The target is the small subunit of molybdopterin converting factor from Chloracidobacterium: MAVTIELSSVYLPLTDNQRAVTVEATTVGEALRKLTEKYTKLSKEIYNGRGLRQPSVSIYVNSRDINTLDDINTRLENGDVVTVVPSVGWKRPYGTI

The starting binder is a 120-residue nanobody: ELQLVESGGGLVQAGGSLTVSCAASGDISNIYYMGWSRQAPGKERELVAEIFRSGVINYADTVKGRFTISRDNAKNTLYLQMNSLKPEDTAMYYCAAAEWRRSGTETVHWGQGTQVTVSG

The predicted pose of the binder on its target:
């Protein structure tokens, strides 16, 4: 399953300035794992030290918050879009996009 | 080439409303992200609002509930409706768009900006 991951511009310093990444995944959890394996600096924004998803990050599948779905076990279909943004808006200590 | 032109800025009293616009022209077929940022004198540019290809919208905490981002695909125009304006919203407002290049990297385009000044 080829899926597109959209990333908030606040994460650009951690993703080599990429807002979109394509991965092969069948669940949200698999998609996030592959994303953070590619961009290891992003891992601390998405996971805590125990490998659990940070509450400061909101994740959507095709505009639906995964908290209303099956969370990281939410199944993905070919062409699905996973969107990763800060949970409570954001503050930009990092300068421009 | 993709070009972005902001407009609609001006002087407005505190508590007032203003809509700024960003017209996209040229080769727009590969745009998958658009956003508004702002910069006040002596401060860093900050992201105000962004809209993704998926339709997901995200706002900075300082504007959430007061500002609305939207896109008119027929006119290729991004809007920022600003309500309940405060003097601290005074800034140059910039439109950004990201497009995918065939090389597999993105190119970010910026407009020249439109000034919003909130008095009172």
């Amino acid at each position: 399953m080829a899926v597109t991951i959209e990333l908030s511009s606040v994460y650009l310093p951690l993703t080599d300035n990429q807002r979109a990444v394509t991965v092969e995944a069948t669940t949200v959890g698999e998609a996030l794992r592959k994303l953070t394996e590619k961009y290891t600096k992003l891992s601390k924004e998405i996971y805590n030290g125990r490998g659990l998803r940070q509450p400061s990050v909101s994740i959507y599948v095709n505009s639906r918050d995964i908290n209303t779905l099956d969370d990281i076990n939410t199944r993905l279909e070919n062409g699905d879009v996973v969107t990763v943004v800060p949970s409570v808006g954001w503050k930009r200590p990092y300068g421009t996009i | 080439e993709l070009q972005l032109v902001e407009s609609g800025g001006g002087l407005v009293q505190a508590g007032g409303s203003l809509t700024v616009s960003c017209a996209a022209s040229g080769d727009i077929s590969n745009i998958y992200y658009m956003g508004w940022s702002r910069q006040a004198p002596g401060k860093e540019r900050e992201l105000v609002a962004e809209i993704f290809r998926s339709g997901v919208i995200n706002y900075a905490d300082t504007v959430k509930g007061r500002f609305t981002i939207s896109r008119d695909n027929a006119k290729n125009t991004l809007y920022l409706q600003m309500n309940s304006l405060k003097p601290e919203d005074t800034a140059m407002y910039y439109c950004a768009a990201a497009e995918w290049r065939r090389s597999g990297t993105e190119t970010v385009h910026w407009g020249q900006g439109t000034q919003v000044t909130v008095s009172g």

The site spans target strand residues including Glu6, Ala20 to Thr22, Tyr60, Thr83 and Val85, along with helical Ser9 and loop residues such as Gln18, Arg19 and Asn62. Numbering runs sequentially along each chain, not by an antibody scheme. Every structure and every verdict on binding here comes from computation, not measurement.

The first variant is p.Phe52Leu, in CDR2. Its parent, the starting design, has no reliably modelled pose, so what its residues touch is unknown. The variant is predicted to associate less readily than the parent. It too lacks a dependable pose, so contacts cannot explain the cost of removing the ring.

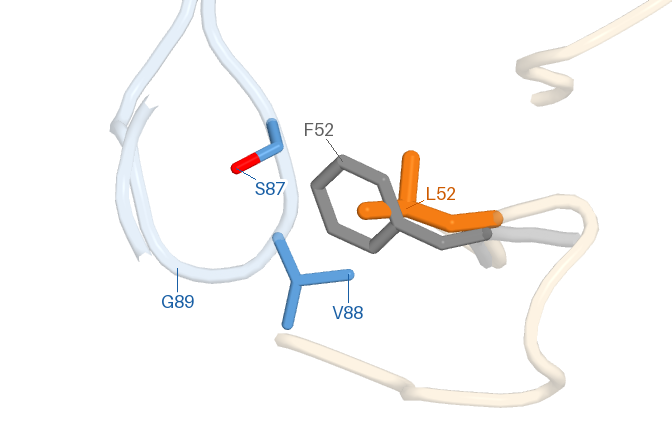
The p.Phe52Leu swap near target Ser87, Val88 and Gly89, with the parent overlaid on the variant's pose, the old side chain gray, the new one orange and target residues blue. These views use one predicted model apiece and draw its polar contacts as dashes; only those that persist from model to model count as bonds in the text.

Next, p.Val56Asn puts an amide in place of a small hydrophobic CDR2 side chain. The modelled interface is likely worse than the parent's. The pose stays uncertain, so a preference for nonpolar character here is only a guess.

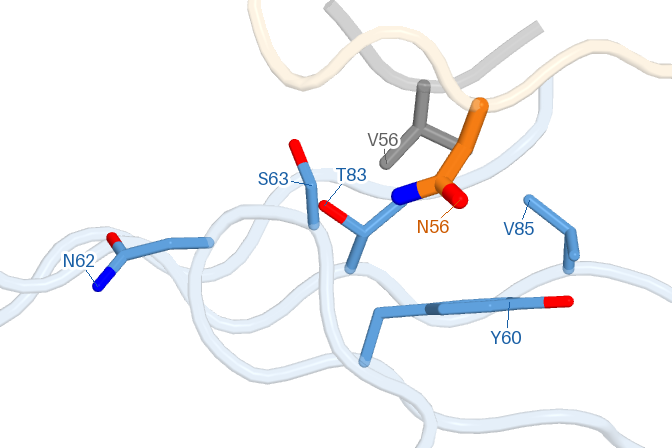
The p.Val56Asn swap with target Tyr60, Asn62, Thr83 and Val85.

With p.Glu50His, a CDR2 carboxylate becomes an imidazole. This variant is expected to bind less strongly than the parent. No trustworthy placement emerges to show why.

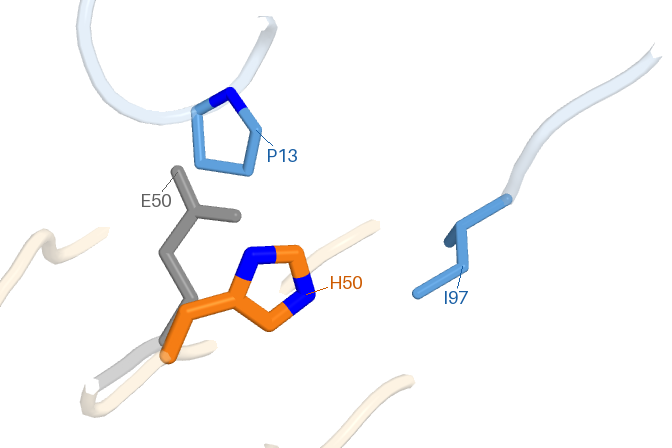
The p.Glu50His swap near target Pro13 and Ile97, with the parent overlaid on the variant's pose.

Back at binder position 56, p.Val56Trp introduces a large aromatic. It is predicted to associate less readily than the parent. Again the pose is unresolved, though the two swaps together suggest that this position prefers something both compact and nonpolar.

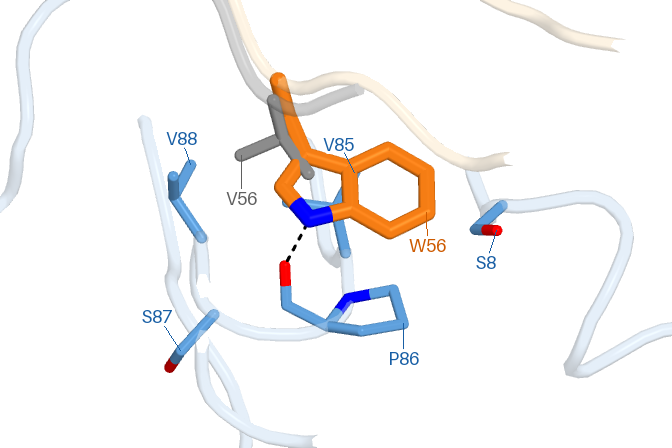
The p.Val56Trp swap near target Ser8 and Val85 to Val88, with the parent overlaid on the variant's pose.

The p.Glu50Ile variant trades the acid for a branched hydrocarbon. Its computed interface is likely poorer than the parent's. There are no reliable contacts to read, but both replacements remove the carboxylate, which may therefore matter.

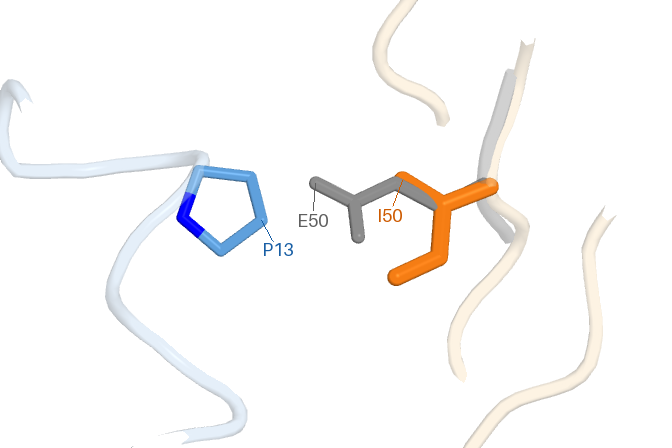
The p.Glu50Ile swap near target Pro13, with the parent overlaid on the variant's pose.

In CDR1, p.Tyr32Phe removes the hydroxyl from a ring whose partners are unknown. The variant is predicted to bind far more strongly, and becomes the parent. A well-defined pose now appears, with Phe32 lying against target Arg19 and Ala20. Plausibly the ring suits the arginine's aliphatic stem and the alanine's methyl, where a hydroxyl would be crowded or buried without a partner.

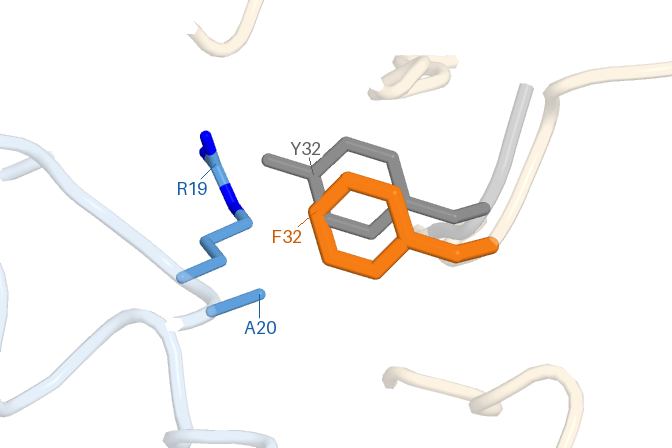
The p.Tyr32Phe swap with target Arg19 and Ala20.

On this parent, p.Ser54Asn alters a CDR2 serine that hydrogen-bonds to target Glu6 and Thr83. The variant is expected to associate less readily. Asn54 keeps a bond to Thr83, loses the one to Glu6, and meets target Asn62 through packing and a backbone hydrogen bond. Nearby contacts shift too, with binder Val56 leaving target Ser63 for Val85. The longer side chain may fit awkwardly, although the contacts give no clear cause.

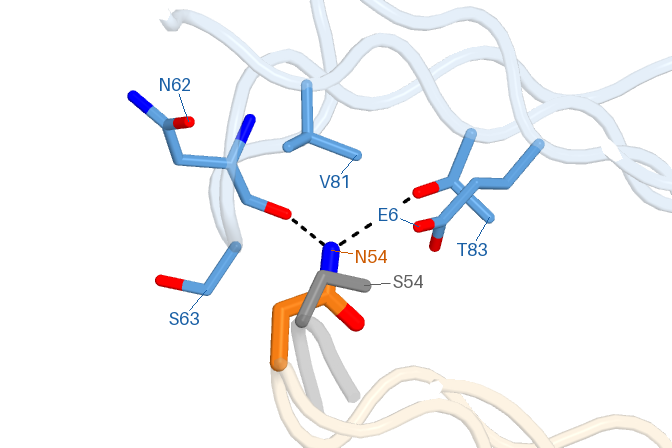
The p.Ser54Asn swap with target Glu6, Asn62 and Thr83.

The variant p.Ser54Thr/p.Asn58Phe/p.Val108Thr changes that same serine, an asparagine resting on target Val85, and a CDR3 valine that only grazes target Arg19. Its modelled interface is likely better than the parent's, and all three swaps carry forward. Thr54 gives up the serine's bonds, instead bonding to the backbone of target Asn62 and touching Asn62 and Val81. Phe58 covers target Val85 and Pro86, while Thr108 hydrogen-bonds to target Arg19. A ring on a nonpolar patch and a hydroxyl beside arginine both make chemical sense, but no single swap can take the credit.

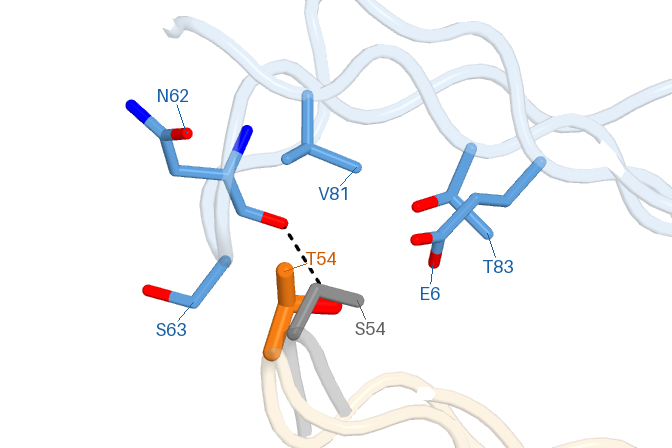
The p.Ser54Thr swap with target Glu6, Asn62, Val81 and Thr83.

Consider now p.Tyr33Lys/p.Val56Gly/p.Phe58Asn. In the parent, Tyr33 hydrogen-bonds to target Ser9 and leans on Arg19, Val56 contacts target Tyr60, Thr83 and Val85, and Phe58 covers target Val85 and Pro86. Predicted binding is far weaker than the parent's. The pose becomes unreliable, perhaps because three packing surfaces go at once and a lysine arrives near the target's positive Arg19.

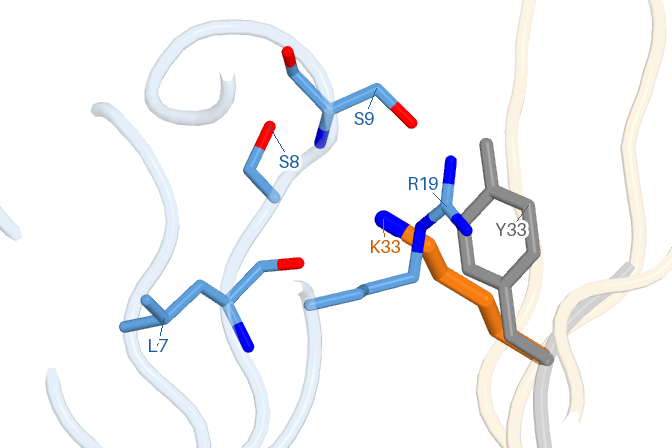
The p.Tyr33Lys swap near target Leu7, Ser8, Ser9 and Arg19, with the variant overlaid on the parent's pose.

The p.Phe58Tyr swap adds a hydroxyl to the ring over target Val85 and Pro86. The variant is predicted to associate about as readily as the parent, which is retained. Tyr58 touches the same pair, suggesting that the ring does the work and the hydroxyl is merely tolerated.

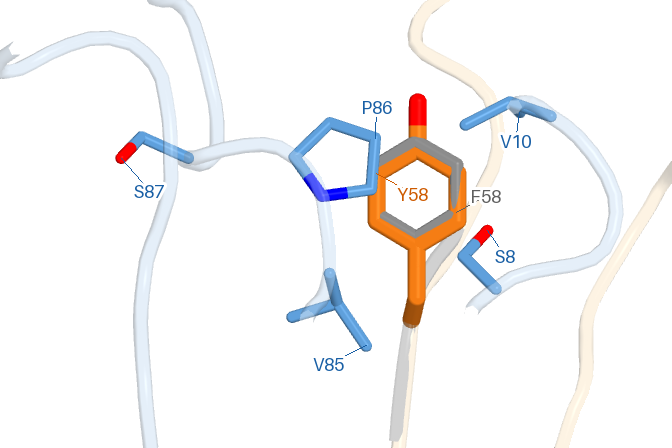
The p.Phe58Tyr swap with target Ser8, Val10, Val85 and Pro86.

In CDR3, p.Glu106Phe replaces a glutamate that lies against target Gln18 and Arg19, bonds to the backbone of Arg19 and Ala20, and forms a salt bridge with Arg19. The computed interface is likely on a par with the parent's, and Glu106 stays. Phe106 keeps only the packing. Exposed polar interactions compete with water, so a broad nonpolar contact may be enough to offset their loss.

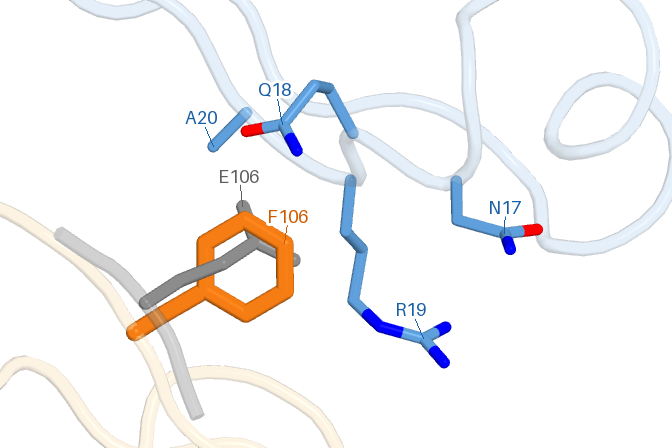
The p.Glu106Phe swap with target Asn17 to Ala20.

The variant p.Tyr33Gln/p.Phe52Trp/p.Val56Tyr revisits binder Tyr33 and Val56, with the contacts just described, and alters Phe52, which sits against target Glu6, Leu7, Thr83 and Val85. It is expected to bind far less strongly than the parent. No dependable pose remains. Two enlarged side chains may crowd the target's strands, but their effect cannot be separated from the loss of binder Tyr33.

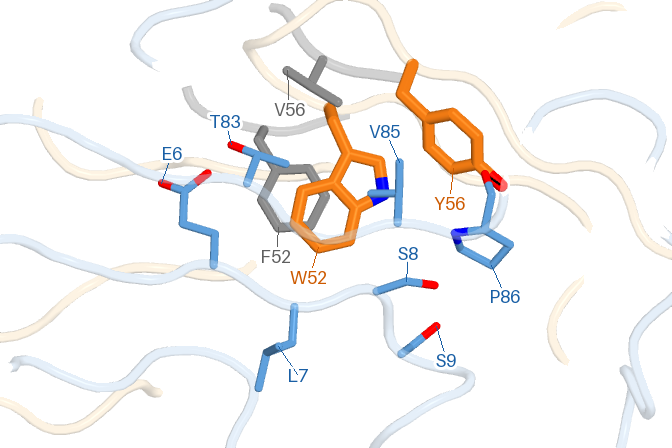
The p.Phe52Trp/p.Val56Tyr swaps with target Glu6 to Ser9, Thr83, Val85 and Pro86.

With p.Trp100Arg, a CDR3 indole touching only target Ala20 gives way to a flexible cation. The variant is predicted to associate more readily, and takes over as parent. Arg100 runs along target Ala20 and Val21 and hydrogen-bonds to Thr22, while binder Phe52 loses contact with target Val85. The likely advantage is reach, with a slender stem following the strand to deliver a polar tip.

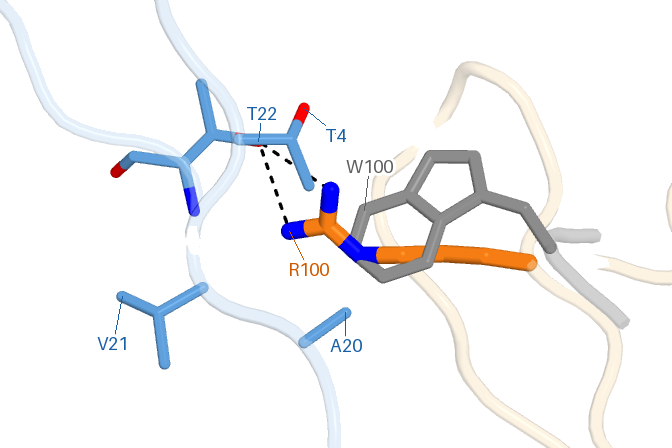
The p.Trp100Arg swap with target Thr4, Ala20, Val21 and Thr22.

Next, p.Glu106Arg reverses the charge of the residue holding target Gln18, Arg19 and Ala20. The modelled interface is likely worse than the parent's. Arg106 lacks the backbone bonds and turns to target Ala20 and Thr22, while binder Arg100 loses its packing on Ala20 and Val21. Since phenylalanine is tolerated without those bonds, competition between the two binder arginines is the more plausible cause.

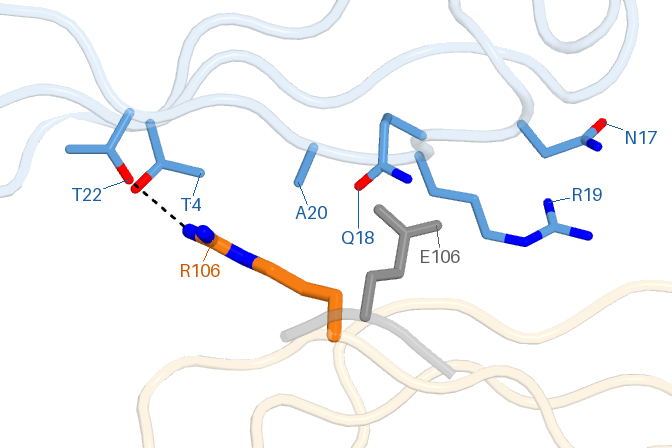
The p.Glu106Arg swap with target Gln18, Arg19, Ala20 and Thr22.

The variant p.Thr54Leu/p.Phe58Val/p.Glu106Asn changes the residues facing, respectively, target Asn62 and Val81, Val85 and Pro86, and Gln18 to Ala20. Its computed binding is far weaker than the parent's. Leu54 still packs but loses the bond to the target backbone, Val58 meets the same partners with a smaller side chain, and Asn106 retains the backbone bonds. Binder Arg100 also lets go of target Val21 and Thr22. Several modest losses may be adding up.

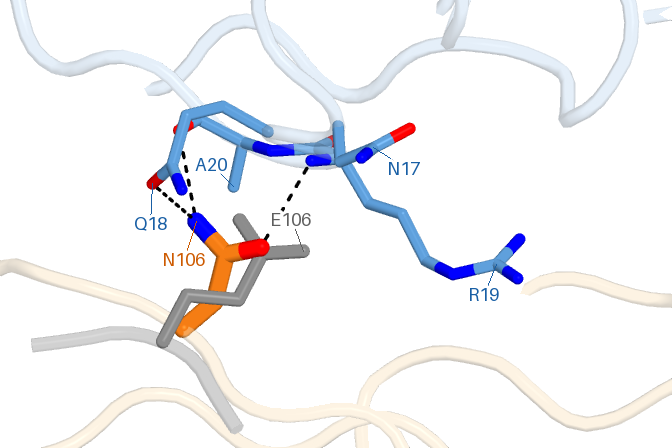
The p.Glu106Asn swap with target Asn17 to Ala20.

The p.Phe32Trp swap enlarges the ring that now contacts target Glu6, Arg19 and Ala20. The variant is expected to associate less readily than the parent. Trp32 keeps those partners, and binder Tyr33 and Phe52 gain contacts, but binder Arg100 loses its hold on target Ala20 to Thr22. The bulkier ring probably displaces that neighbour; as with tyrosine, anything beyond a plain phenyl seems too much.

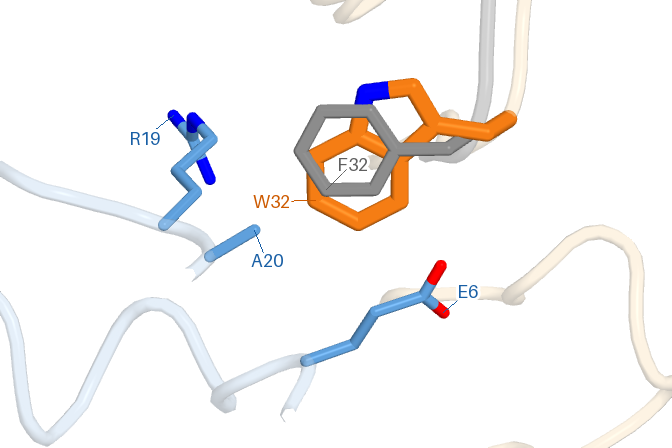
The p.Phe32Trp swap with target Glu6, Arg19 and Ala20.

In p.Phe32Lys/p.Glu50Thr/p.Phe58Gln, the rings facing target Arg19 and Val85 are replaced, along with a glutamate that hydrogen-bonds to target Ser8 and Ser9, including the Ser9 backbone. The predicted interface is likely far worse than the parent's. The binder can no longer be placed with confidence. Lost aromatic packing and lost hydrogen bonds could both contribute.

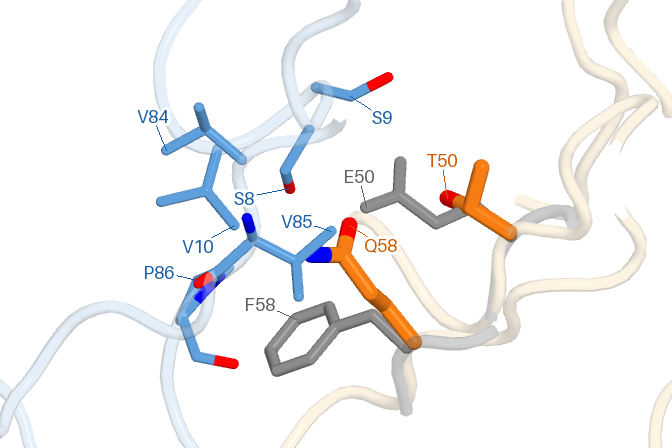
The p.Glu50Thr/p.Phe58Gln swaps near target Ser8, Ser9, Val85 and Pro86, with the variant overlaid on the parent's pose.

The best-ranked design, predicted to bind far better than the start, carries p.Tyr32Phe/p.Ser54Thr/p.Asn58Phe/p.Trp100Arg/p.Val108Thr: ELQLVESGGGLVQAGGSLTVSCAASGDISNIFYMGWSRQAPGKERELVAEIFRTGVIFYADTVKGRFTISRDNAKNTLYLQMNSLKPEDTAMYYCAAAERRRSGTETTHWGQGTQVTVSG

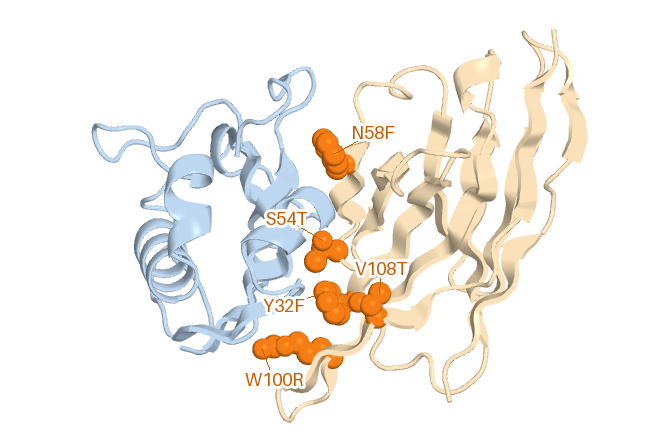
The whole final complex, with the target pale blue, the binder pale orange and side chains that differ from the start as orange spheres.

Around target Arg19 and Ala20, the predictions favor a plain phenyl ring at binder position 32, with Arg100 reaching along the strand to target Thr22. Binder Tyr33, Thr108 and Glu106 also gather around target Arg19, and phenylalanine serves about as well at 106 in the one background tried.

In the binder's CDR2, they favor Glu50 facing target Ser8 and Ser9, Phe52 and a compact Val56 against the strands, and phenylalanine or tyrosine at 58 over target Val85 and Pro86. Position 54 appears to suit a small hydroxyl-bearing side chain, though the gains from Thr54, Phe58 and Thr108 are known only as a set. The predictions argue against a larger ring at 32, longer side chains at 54, arginine at 106 alongside Arg100, and replacing Glu50, Phe52 or Val56, especially when other packing residues change at the same time.